Mutations in an antibody Fv against competence protein ComFB

Target, competence protein ComFB from Paenibacillaceae: MISSRDLSILNVMEPIVSHLFEDNYVKTGALKCACDKCQLDIILLTLNHLTPHYTSSQAGEAYIKAHYLEPQLQSDVLREITNAVKVIEEHPNH

Starting Fv, numbered sequentially along each chain: VH: QITLKESGPTLVKPTQTLTLTCTVSGFSLTSYAVNWIRQPPGKALEWLGVILGSGGTGYNAAFMSRLTITKDNSKNQVVLTMNNMDPVDTATYYCARGETPQLFTPIAYWGQGTLVTVSS VL: DIQMTQSPSSLSASVGDRVTITCKASQDIKDYLAWYQQKPGKAPKLLIYDASSRATGVPDRFSGSGYGTDFTFTISSLQPEDIATYFCQQYYNLRSTFGQGTKLEIK

In silico complex, binder last:
């Protein structure tokens, strides 16, 4: 019997989004609200607007991360993060 | 008061390296991206590149083999380095900042620009 | 890269005329479009952002519209001080691009 809990399944967009969000919004002080709820909501909203990339291996994770070093793909992810920041800052859930 | 000011040589010989410094005031380089844009005499604006608050960079593909943008946050300085200059690189060079610290924002604050002439 | 095609490349009009300039993007940029005014020897000045929003201190005669790929900049009643080059810019990508500009002259 195989379930999602028994599998090492990773959406590689999670660490990609988290890293770009941290570097460009959290560390830079560019957020109106940096509480844990707002940060989580921003990440979740971003992920729901991106195509997921699942893998179960370190090699798969490294391949997808290397692919997302392409400037156009980084721009696309950062634009979705920026849109999510705008939405959450106008309508925070706290 | 938000300001940006370009400084550096006004005359460069072909094949030499151009180094321009943008000195900023009234905002933090840790939060705001700074763009470099140039304009050849009588021609359109060309976006060269950007350095983000994070320190990440983006470059125009036509220039990325010879263009480097760096910064020193504590000195309020952003530096453009362009190798192997050619007479077609003669232009007014601007540094510029967006309206907000968010990415994907219009450019609202421009330096006065500096004319760089590349000639033998 | 996203190409911005501006038309016309030059335009001559009389004081009081309605002036229209267009930009076309090579792909959907939604409303990530700004319009700038540049006078000779000066840095560009932001007039319109997000396709239709007027920047602070910009007179009501300047307006913008559009979404997606086709954008319009309008001066409702041309004034003598509006002699300049006007250009659009997309910021949908971090690798931004500008239109080639429209030189506006007064008859």
């Amino acid at each position: 019997m195989i379930s999602s809990r028994d599998l090492s399944i990773l959406n590689v967009m999670e660490p990609i989004v988290s890293h770009l969000f941290e570097d460009n919004y959290v560390k830079t002080g560019a957020l109106k609200c940096a509480c844990d709820k707002c940060q989580l909501d921003i990440i979740l909203l971003t992920l729901n607007h991106l195509t997921p990339h699942y893998t179960s291996s370190q090699a798969g994770e490294a391949y997808i991360k290397a692919h997302y070093l392409e400037p156009q793909l980084q721009s696309d992810v950062l634009r979705e993060i920026t849109n999510a920041v705008k939405v959450i800052e106008e309508h925070p859930n706290h | 008061q938000i300001t940006l000011k370009e400084s550096g040589p006004t005359l460069v010989k072909p094949t030499q390296t151009l180094t321009l410094t943008c000195t900023v005031s009234g905002f933090s380089l840790t939060s705001y991206a700074v763009n470099w844009i140039r304009q050849p005499p009588g021609k359109a604006l060309e976006w060269l590149g950007v350095i983000l608050g994070s320190g990440g960079t983006g470059y125009n593909a036509a220039f990325m083999s010879r263009l480097t943008i760096t910064k020193d946050n504590s000195k309020n300085q952003v530096v453009l380095t362009m190798n192997n200059m050619d007479p077609v690189d003669t232009a007014t060079y601007y540094c510029a900042r967006g309206e907000t610290p968010q990415l994907f924002t219009p450019i609202a604050y421009w330096g006065q620009g500096t004319l760089v002439t590349v000639s033998s | 890269d996203i190409q911005m095609t501006q038309s016309p490349s030059s335009l001559s009009a009389s004081v009081g005329d309605r002036v229209t300039i267009t930009c076309k993007a090579s792909q959907d940029i939604k409303d990530y479009l700004a319009w700038y005014q540049q006078k000779p020897g000066k840095a560009p000045k932001l007039l319109i952002y997000d396709a239709s929003s007027r920047a602070t201190g910009v007179p009501d005669r300047f307006s913008g519209s559009g979404y997606g790929t086709d954008f319009t900049f309008t001066i409702s009643s041309l004034q003598p001080e509006d002699i300049a080059t006007y250009f659009c810019q997309q910021y949908y990508n971090l690798r931004s691009t500008f239109g080639q500009g429209t030189k506006l002259e007064i008859k």

All structures and binding outcomes here are computational predictions, and none has been measured.

1. Q: Light-chain N93, in CDR-L3, hydrogen-bonds to target Q72 and R79. Does the N93->Q variant weaken or strengthen the predicted association with the target? A: It does neither, and the starting design remains the parent sequence. Glutamine rests against Q72, which may make up for the lost hydrogen bonds.

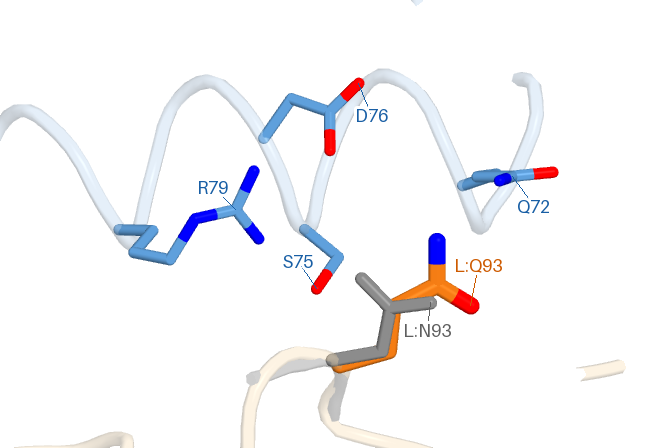
Light-chain N93->Q with target Q72, S75, D76 and R79; close-ups show the old side chain gray, the new one orange and target residues blue. These views use one predicted model apiece and draw its polar contacts as dashes; some don't hold up in repeat predictions, and the text doesn't count them.

2. Q: Heavy-chain S31, in CDR-H1, hydrogen-bonds to the backbone of target T28. Does S31->N weaken predicted binding? A: Yes, greatly. The variant cannot be placed reliably on the target. Serine's short hydroxyl side chain may suit a spacing that the larger amide cannot match.

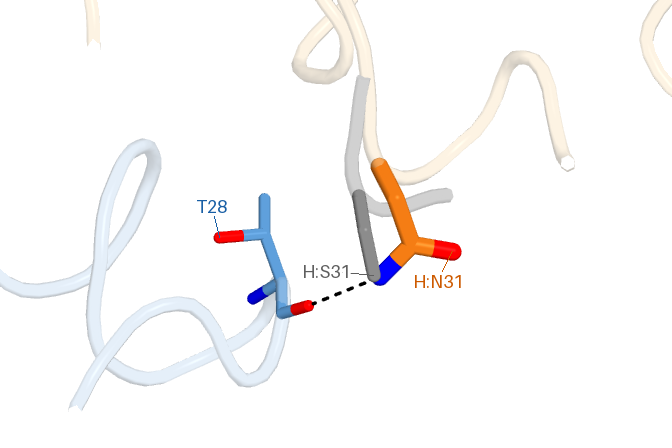
Heavy-chain S31->N with target T28.

3. Q: Heavy-chain P101, in CDR-H3, lies against target A30. How would you characterise the impact of P101->L on the bound state? A: The modelled bound state is destabilised. Leucine still meets A30, but heavy-chain Q102 loses target Y25, and heavy-chain L103 loses its contact with target N24 and its backbone hydrogen bond to Y25. Proline's rigid ring probably helps shape the loop.

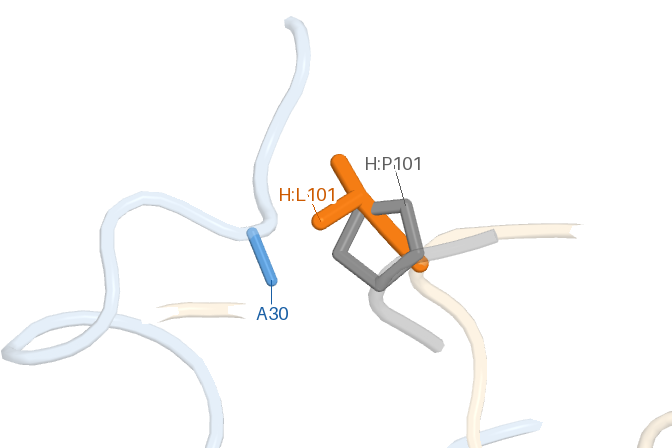
Heavy-chain P101->L with target A30.

4. Q: Heavy-chain L52, in CDR-H2, only grazes target N24. Does L52->R make this binder stickier to the target? A: No, it is predicted to be far less sticky. No dependable binding arrangement emerges, perhaps because a long, charged side chain is hard to accommodate here.

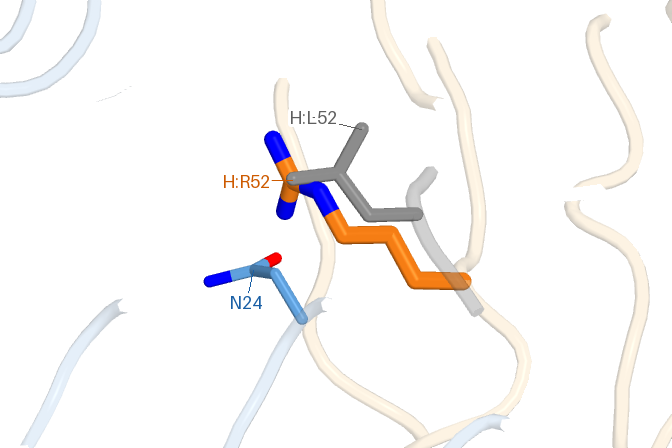
Heavy-chain L52->R with target N24.

5. Q: The same heavy-chain leucine, at the edge of target N24, now becomes its isomer. Does L52->I weaken or strengthen the association? A: It sharply weakens the predicted association, again leaving the complex uncertain. Hydrophobicity alone seems insufficient. Leucine's shape may support the loop, though its slight target contact does not explain either result.

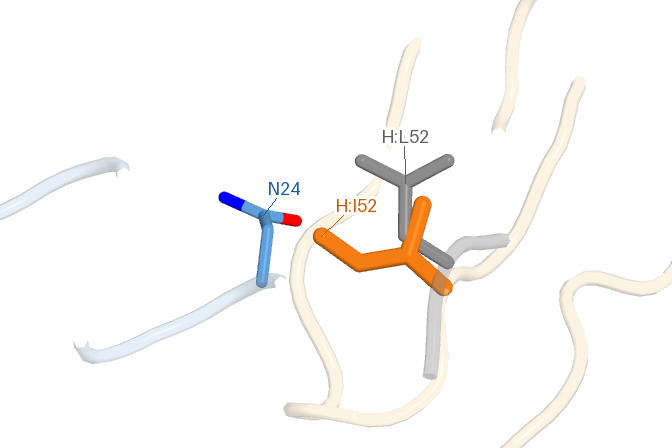
Heavy-chain L52->I, laid onto the parent sequence's pose, with target N24.

6. Q: Heavy-chain G56, in CDR-H2, has no consistent contact with the target. Does G56->M weaken binding? A: No, it greatly strengthens predicted binding, and the mutation joins the parent sequence. Methionine reaches Q74 and L78 on a target helix. This added packing apparently outweighs the loss of the same heavy-chain Q102 and L103 contacts as in trial 3, so those losses alone need not decide an outcome.

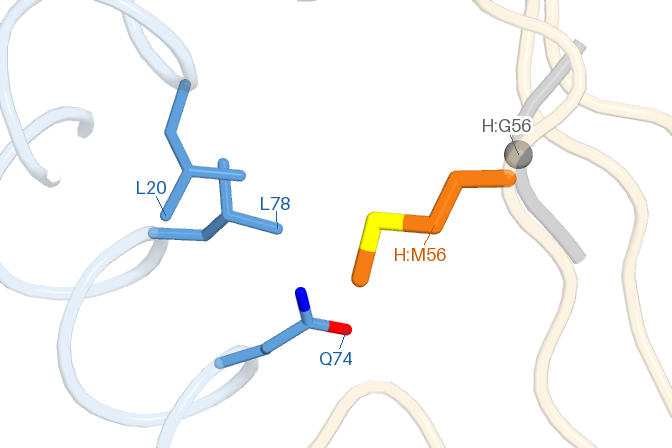
Heavy-chain G56->M with target L20, Q74 and L78.

7. Q: Light-chain N93 still hydrogen-bonds to target Q72 and R79. How does N93->T affect the bound state? A: The computed bound state is destabilised. Threonine only brushes target Q72, S75 and R79. Like glutamine it gives up the hydrogen bonds, but it seems too short to compensate by packing.

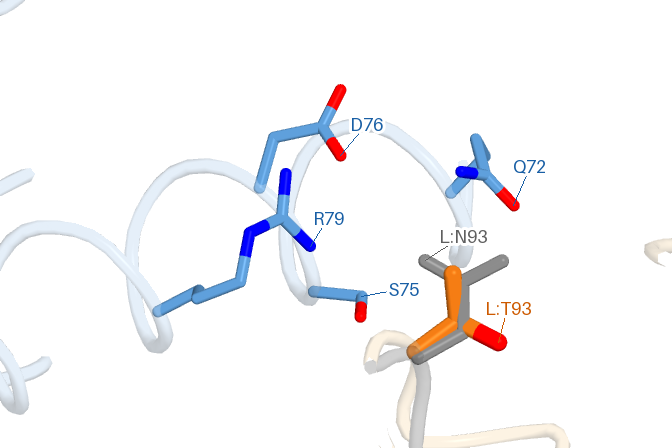
Light-chain N93->T with target Q72, S75, D76 and R79.

8. Q: Heavy-chain L103, in CDR-H3, now nestles against target Y25 and L78. Does L103->K make the binder stickier? A: No, it is expected to be much less sticky. Its position on the target becomes uncertain. Burying a positive charge between aromatic and aliphatic side chains is probably costly.

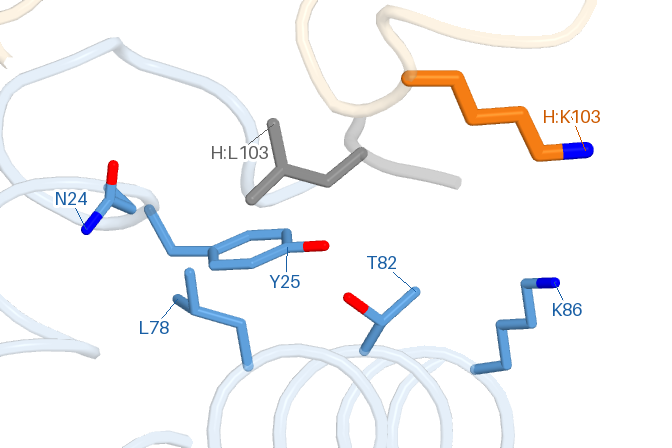
Heavy-chain L103->K, laid onto the parent sequence's pose, with target N24, Y25, L78, T82 and K86.

9. Q: Light-chain Y92, in CDR-L3, lies against target R79 and hydrogen-bonds to it through backbone and side chain. Does Y92->L weaken or strengthen the association? A: It weakens the modelled association. Leucine keeps the packing and the backbone bond, suggesting that tyrosine's hydroxyl or aromatic ring offers the arginine something extra.

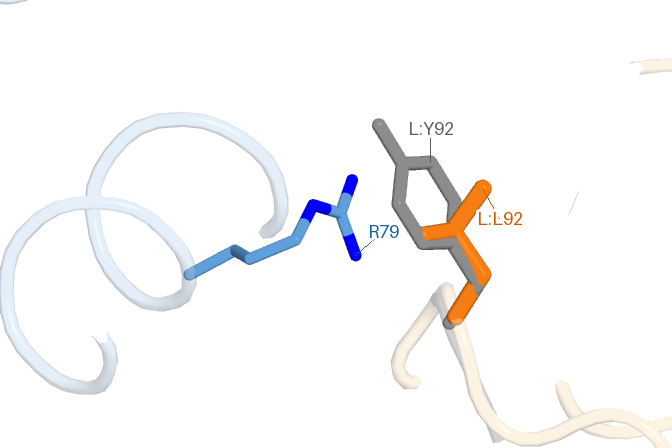
Light-chain Y92->L with target R79.

10. Q: Light-chain L94, in CDR-L3, presses against target S75 and also binds it through a backbone hydrogen bond. Does L94->A weaken predicted binding? A: Yes, severely, and no trustworthy complex results. Alanine could in principle make the same backbone bond, so the missing nonpolar bulk is the likely cause.

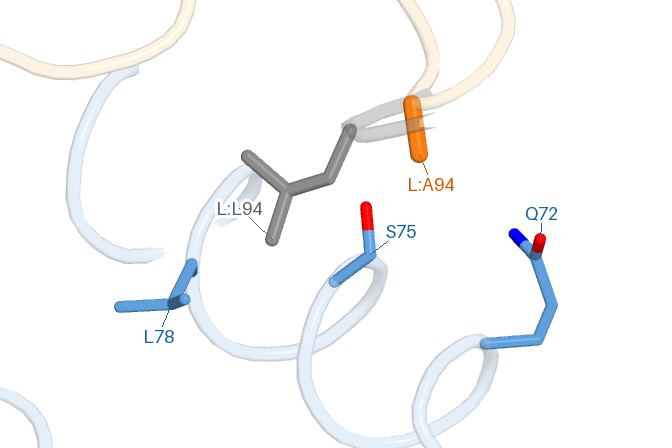
Light-chain L94->A with target Q72, S75 and L78.

11. Q: Light-chain K30, in CDR-L1, makes no lasting target contact. How would you characterise the impact of K30->E on the bound state? A: The predicted bound state is stabilised, and the mutation is carried forward. Glutamate only skims target N83, while heavy-chain Q102 gains packing against target A30 and a hydrogen bond to its backbone. A negative charge may suit the target helix bearing R79 and K86, although no salt bridge appears.

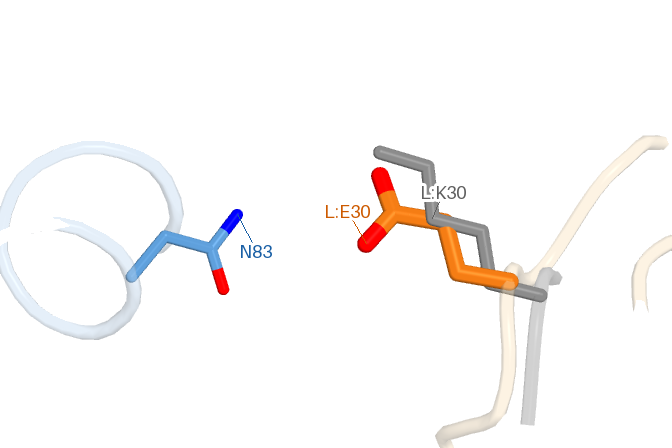
Light-chain K30->E with target N83.

12. Q: Heavy-chain F104, in CDR-H3, covers target L78, R79 and T82. Does F104->L make the binder stickier? A: No, it is computed to be far less sticky. Leucine reaches only R79. Light-chain Y32 picks up T82, but light-chain L94 loses its packing against target S75. The broad aromatic ring appears necessary to span this stretch of helix.

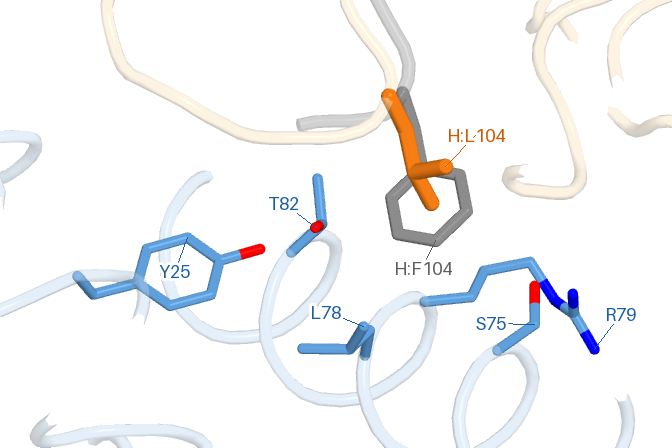
Heavy-chain F104->L with target Y25, S75, L78, R79 and T82.

13. Q: Heavy-chain S54, in CDR-H2, touches target D23 and hydrogen-bonds to target N24. Does S54->I weaken or strengthen the association? A: It greatly weakens the predicted association. Isoleucine keeps the D23 contact but has no hydroxyl for N24. Heavy-chain M56 also loses target Q74 and L78, and heavy-chain L103 loses target Y25, suggesting that the small polar residue helps seat the surrounding interface.

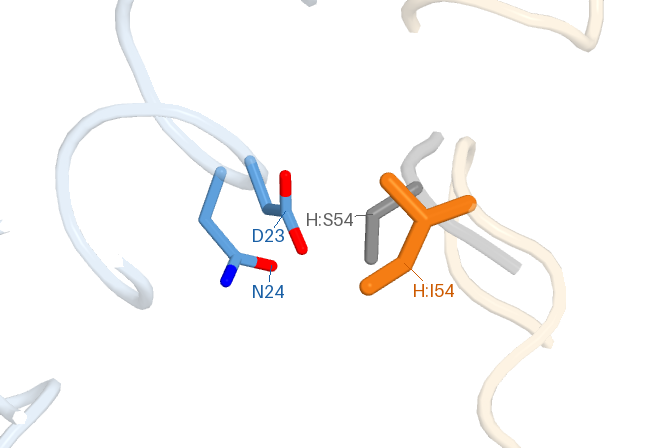
Heavy-chain S54->I with target D23 and N24.

14. Q: Light-chain R95, in CDR-L3, has no regular partner on the target. Does R95->Q weaken binding? A: No, predicted binding looks unaffected, and the parent sequence keeps arginine. Glutamine makes only glancing contact with target P71 and Q72, so neither side chain seems to contribute much.

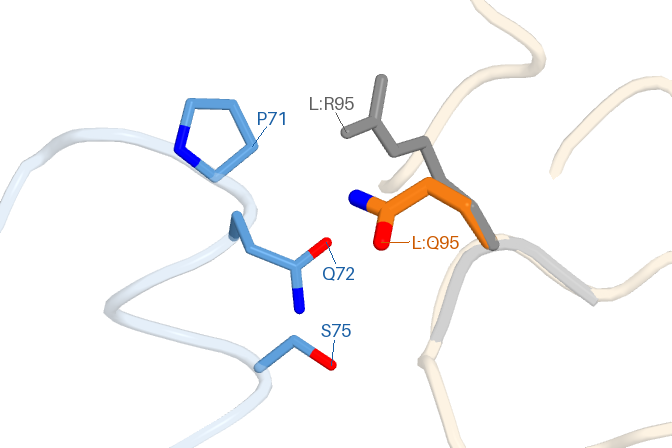
Light-chain R95->Q with target P71, Q72 and S75.

15. Q: Light-chain L94 meets target S75 through packing and a backbone hydrogen bond. What does L94->D do to the bound state? A: The modelled bound state is strongly destabilised. Aspartate retains the backbone bond but not the packing, and neighbouring light-chain N93 loses its hydrogen bonds to target Q72 and R79. Together with the alanine result, this points to a need for a sizeable nonpolar side chain.

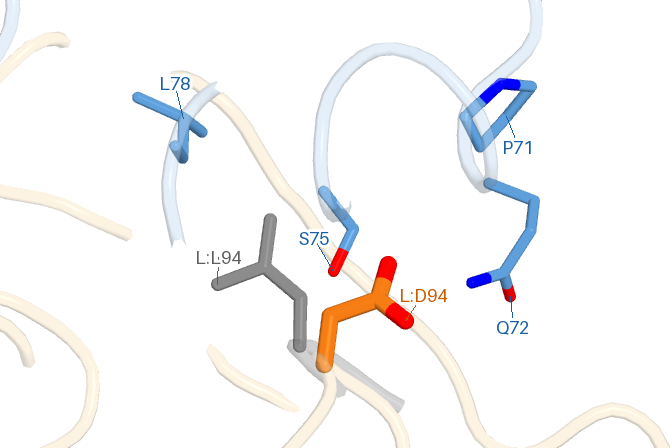
Light-chain L94->D with target P71, Q72, S75 and L78.

16. Q: Light-chain E30 lightly touches target N83. Does E30->Y make the binder stickier? A: No, it is predicted to be less sticky. Tyrosine finds no stable contact, and heavy-chain Q102 loses its hold on target A30. Glutamate's advantage over both lysine and tyrosine fits an electrostatic or otherwise indirect benefit.

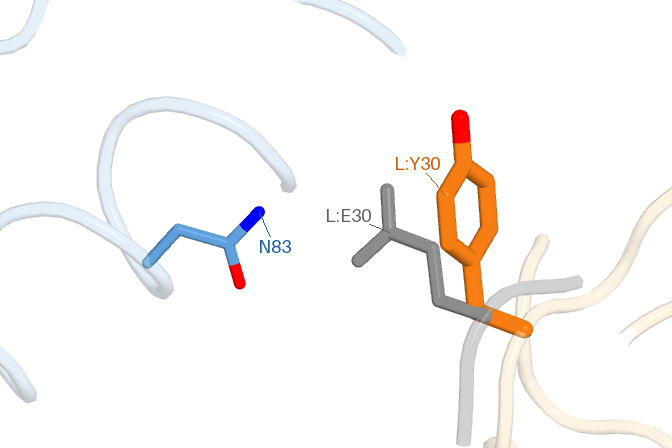
Light-chain E30->Y with target N83.

17. Q: Heavy-chain G58, in CDR-H2, does not consistently touch the target. Does G58->F weaken or strengthen the association? A: It strengthens the computed association and enters the parent sequence. Phenylalanine settles against target P71 and Q74, and heavy-chain M56 now also reaches target L20. The ring probably extends the nonpolar patch formed by methionine.

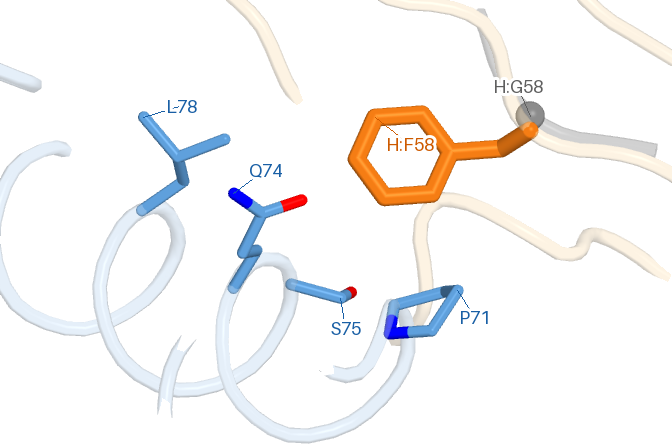
Heavy-chain G58->F with target P71, Q74, S75 and L78.

18. Q: Heavy-chain T30, in CDR-H1, just brushes target T28. Does T30->S weaken binding? A: No, predicted binding is about the same, and threonine stays. Serine makes a similarly faint contact, so threonine's methyl group seems unimportant.

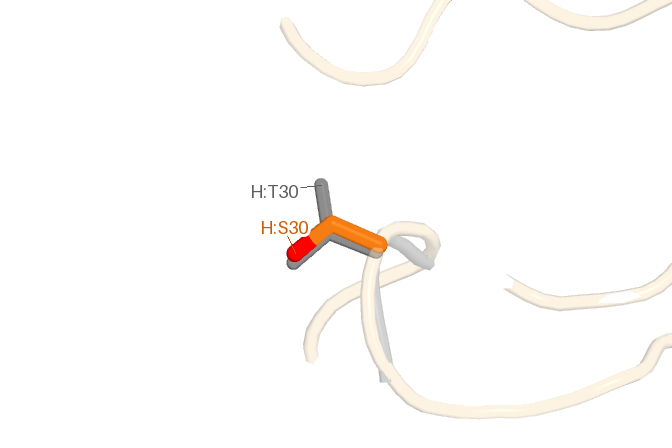
Heavy-chain T30->S, with no target residue close enough to be drawn.

The best design overall carries heavy-chain G56->M/G58->F and light-chain K30->E. It is predicted to bind far better than the starting Fv, and its interface is modelled with confidence.

Its sequence: VH: QITLKESGPTLVKPTQTLTLTCTVSGFSLTSYAVNWIRQPPGKALEWLGVILGSGMTFYNAAFMSRLTITKDNSKNQVVLTMNNMDPVDTATYYCARGETPQLFTPIAYWGQGTLVTVSS VL: DIQMTQSPSSLSASVGDRVTITCKASQDIEDYLAWYQQKPGKAPKLLIYDASSRATGVPDRFSGSGYGTDFTFTISSLQPEDIATYFCQQYYNLRSTFGQGTKLEIK

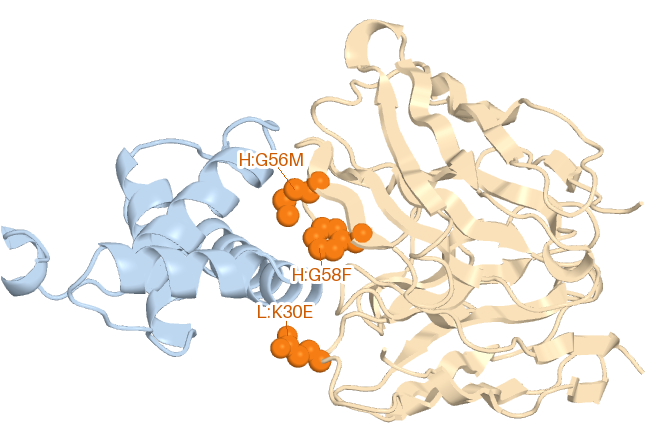
The whole final complex, with the target pale blue, the binder pale orange and side chains that differ from the start as orange spheres.

Against ComFB, the predictions favor broad nonpolar coverage of the helical surface from target P71 to T82. Heavy-chain L103 and aromatic F104 gather around target L78, with L103 also meeting target Y25. Heavy-chain M56 and F58 extend that coverage to target L20, P71 and Q74, and light-chain L94 supplies bulk against target S75.

Around this patch, they favor well-fitted polar groups: heavy-chain S31 and S54 for the target's T28 backbone and N24, and light-chain N93 for target Q72 and R79, with glutamine tolerated there. Tyrosine is preferred to leucine at light-chain 92, though its side-chain hydrogen bond is absent from the final model. That model also has heavy-chain Q102 bonding to target A30 and E89, and light-chain Y32 meeting target R79 and N83, but neither position is varied. Heavy-chain L52 and P101 and acidic light-chain E30 are favored too, probably for indirect reasons.

The predictions argue against placing charge at heavy-chain 52 or 103 or light-chain 94, shrinking heavy-chain F104 or light-chain L94, and enlarging the hydrogen-bonding serines. Even a swap of similar size, such as heavy-chain L52->I or light-chain N93->T, can cost predicted binding.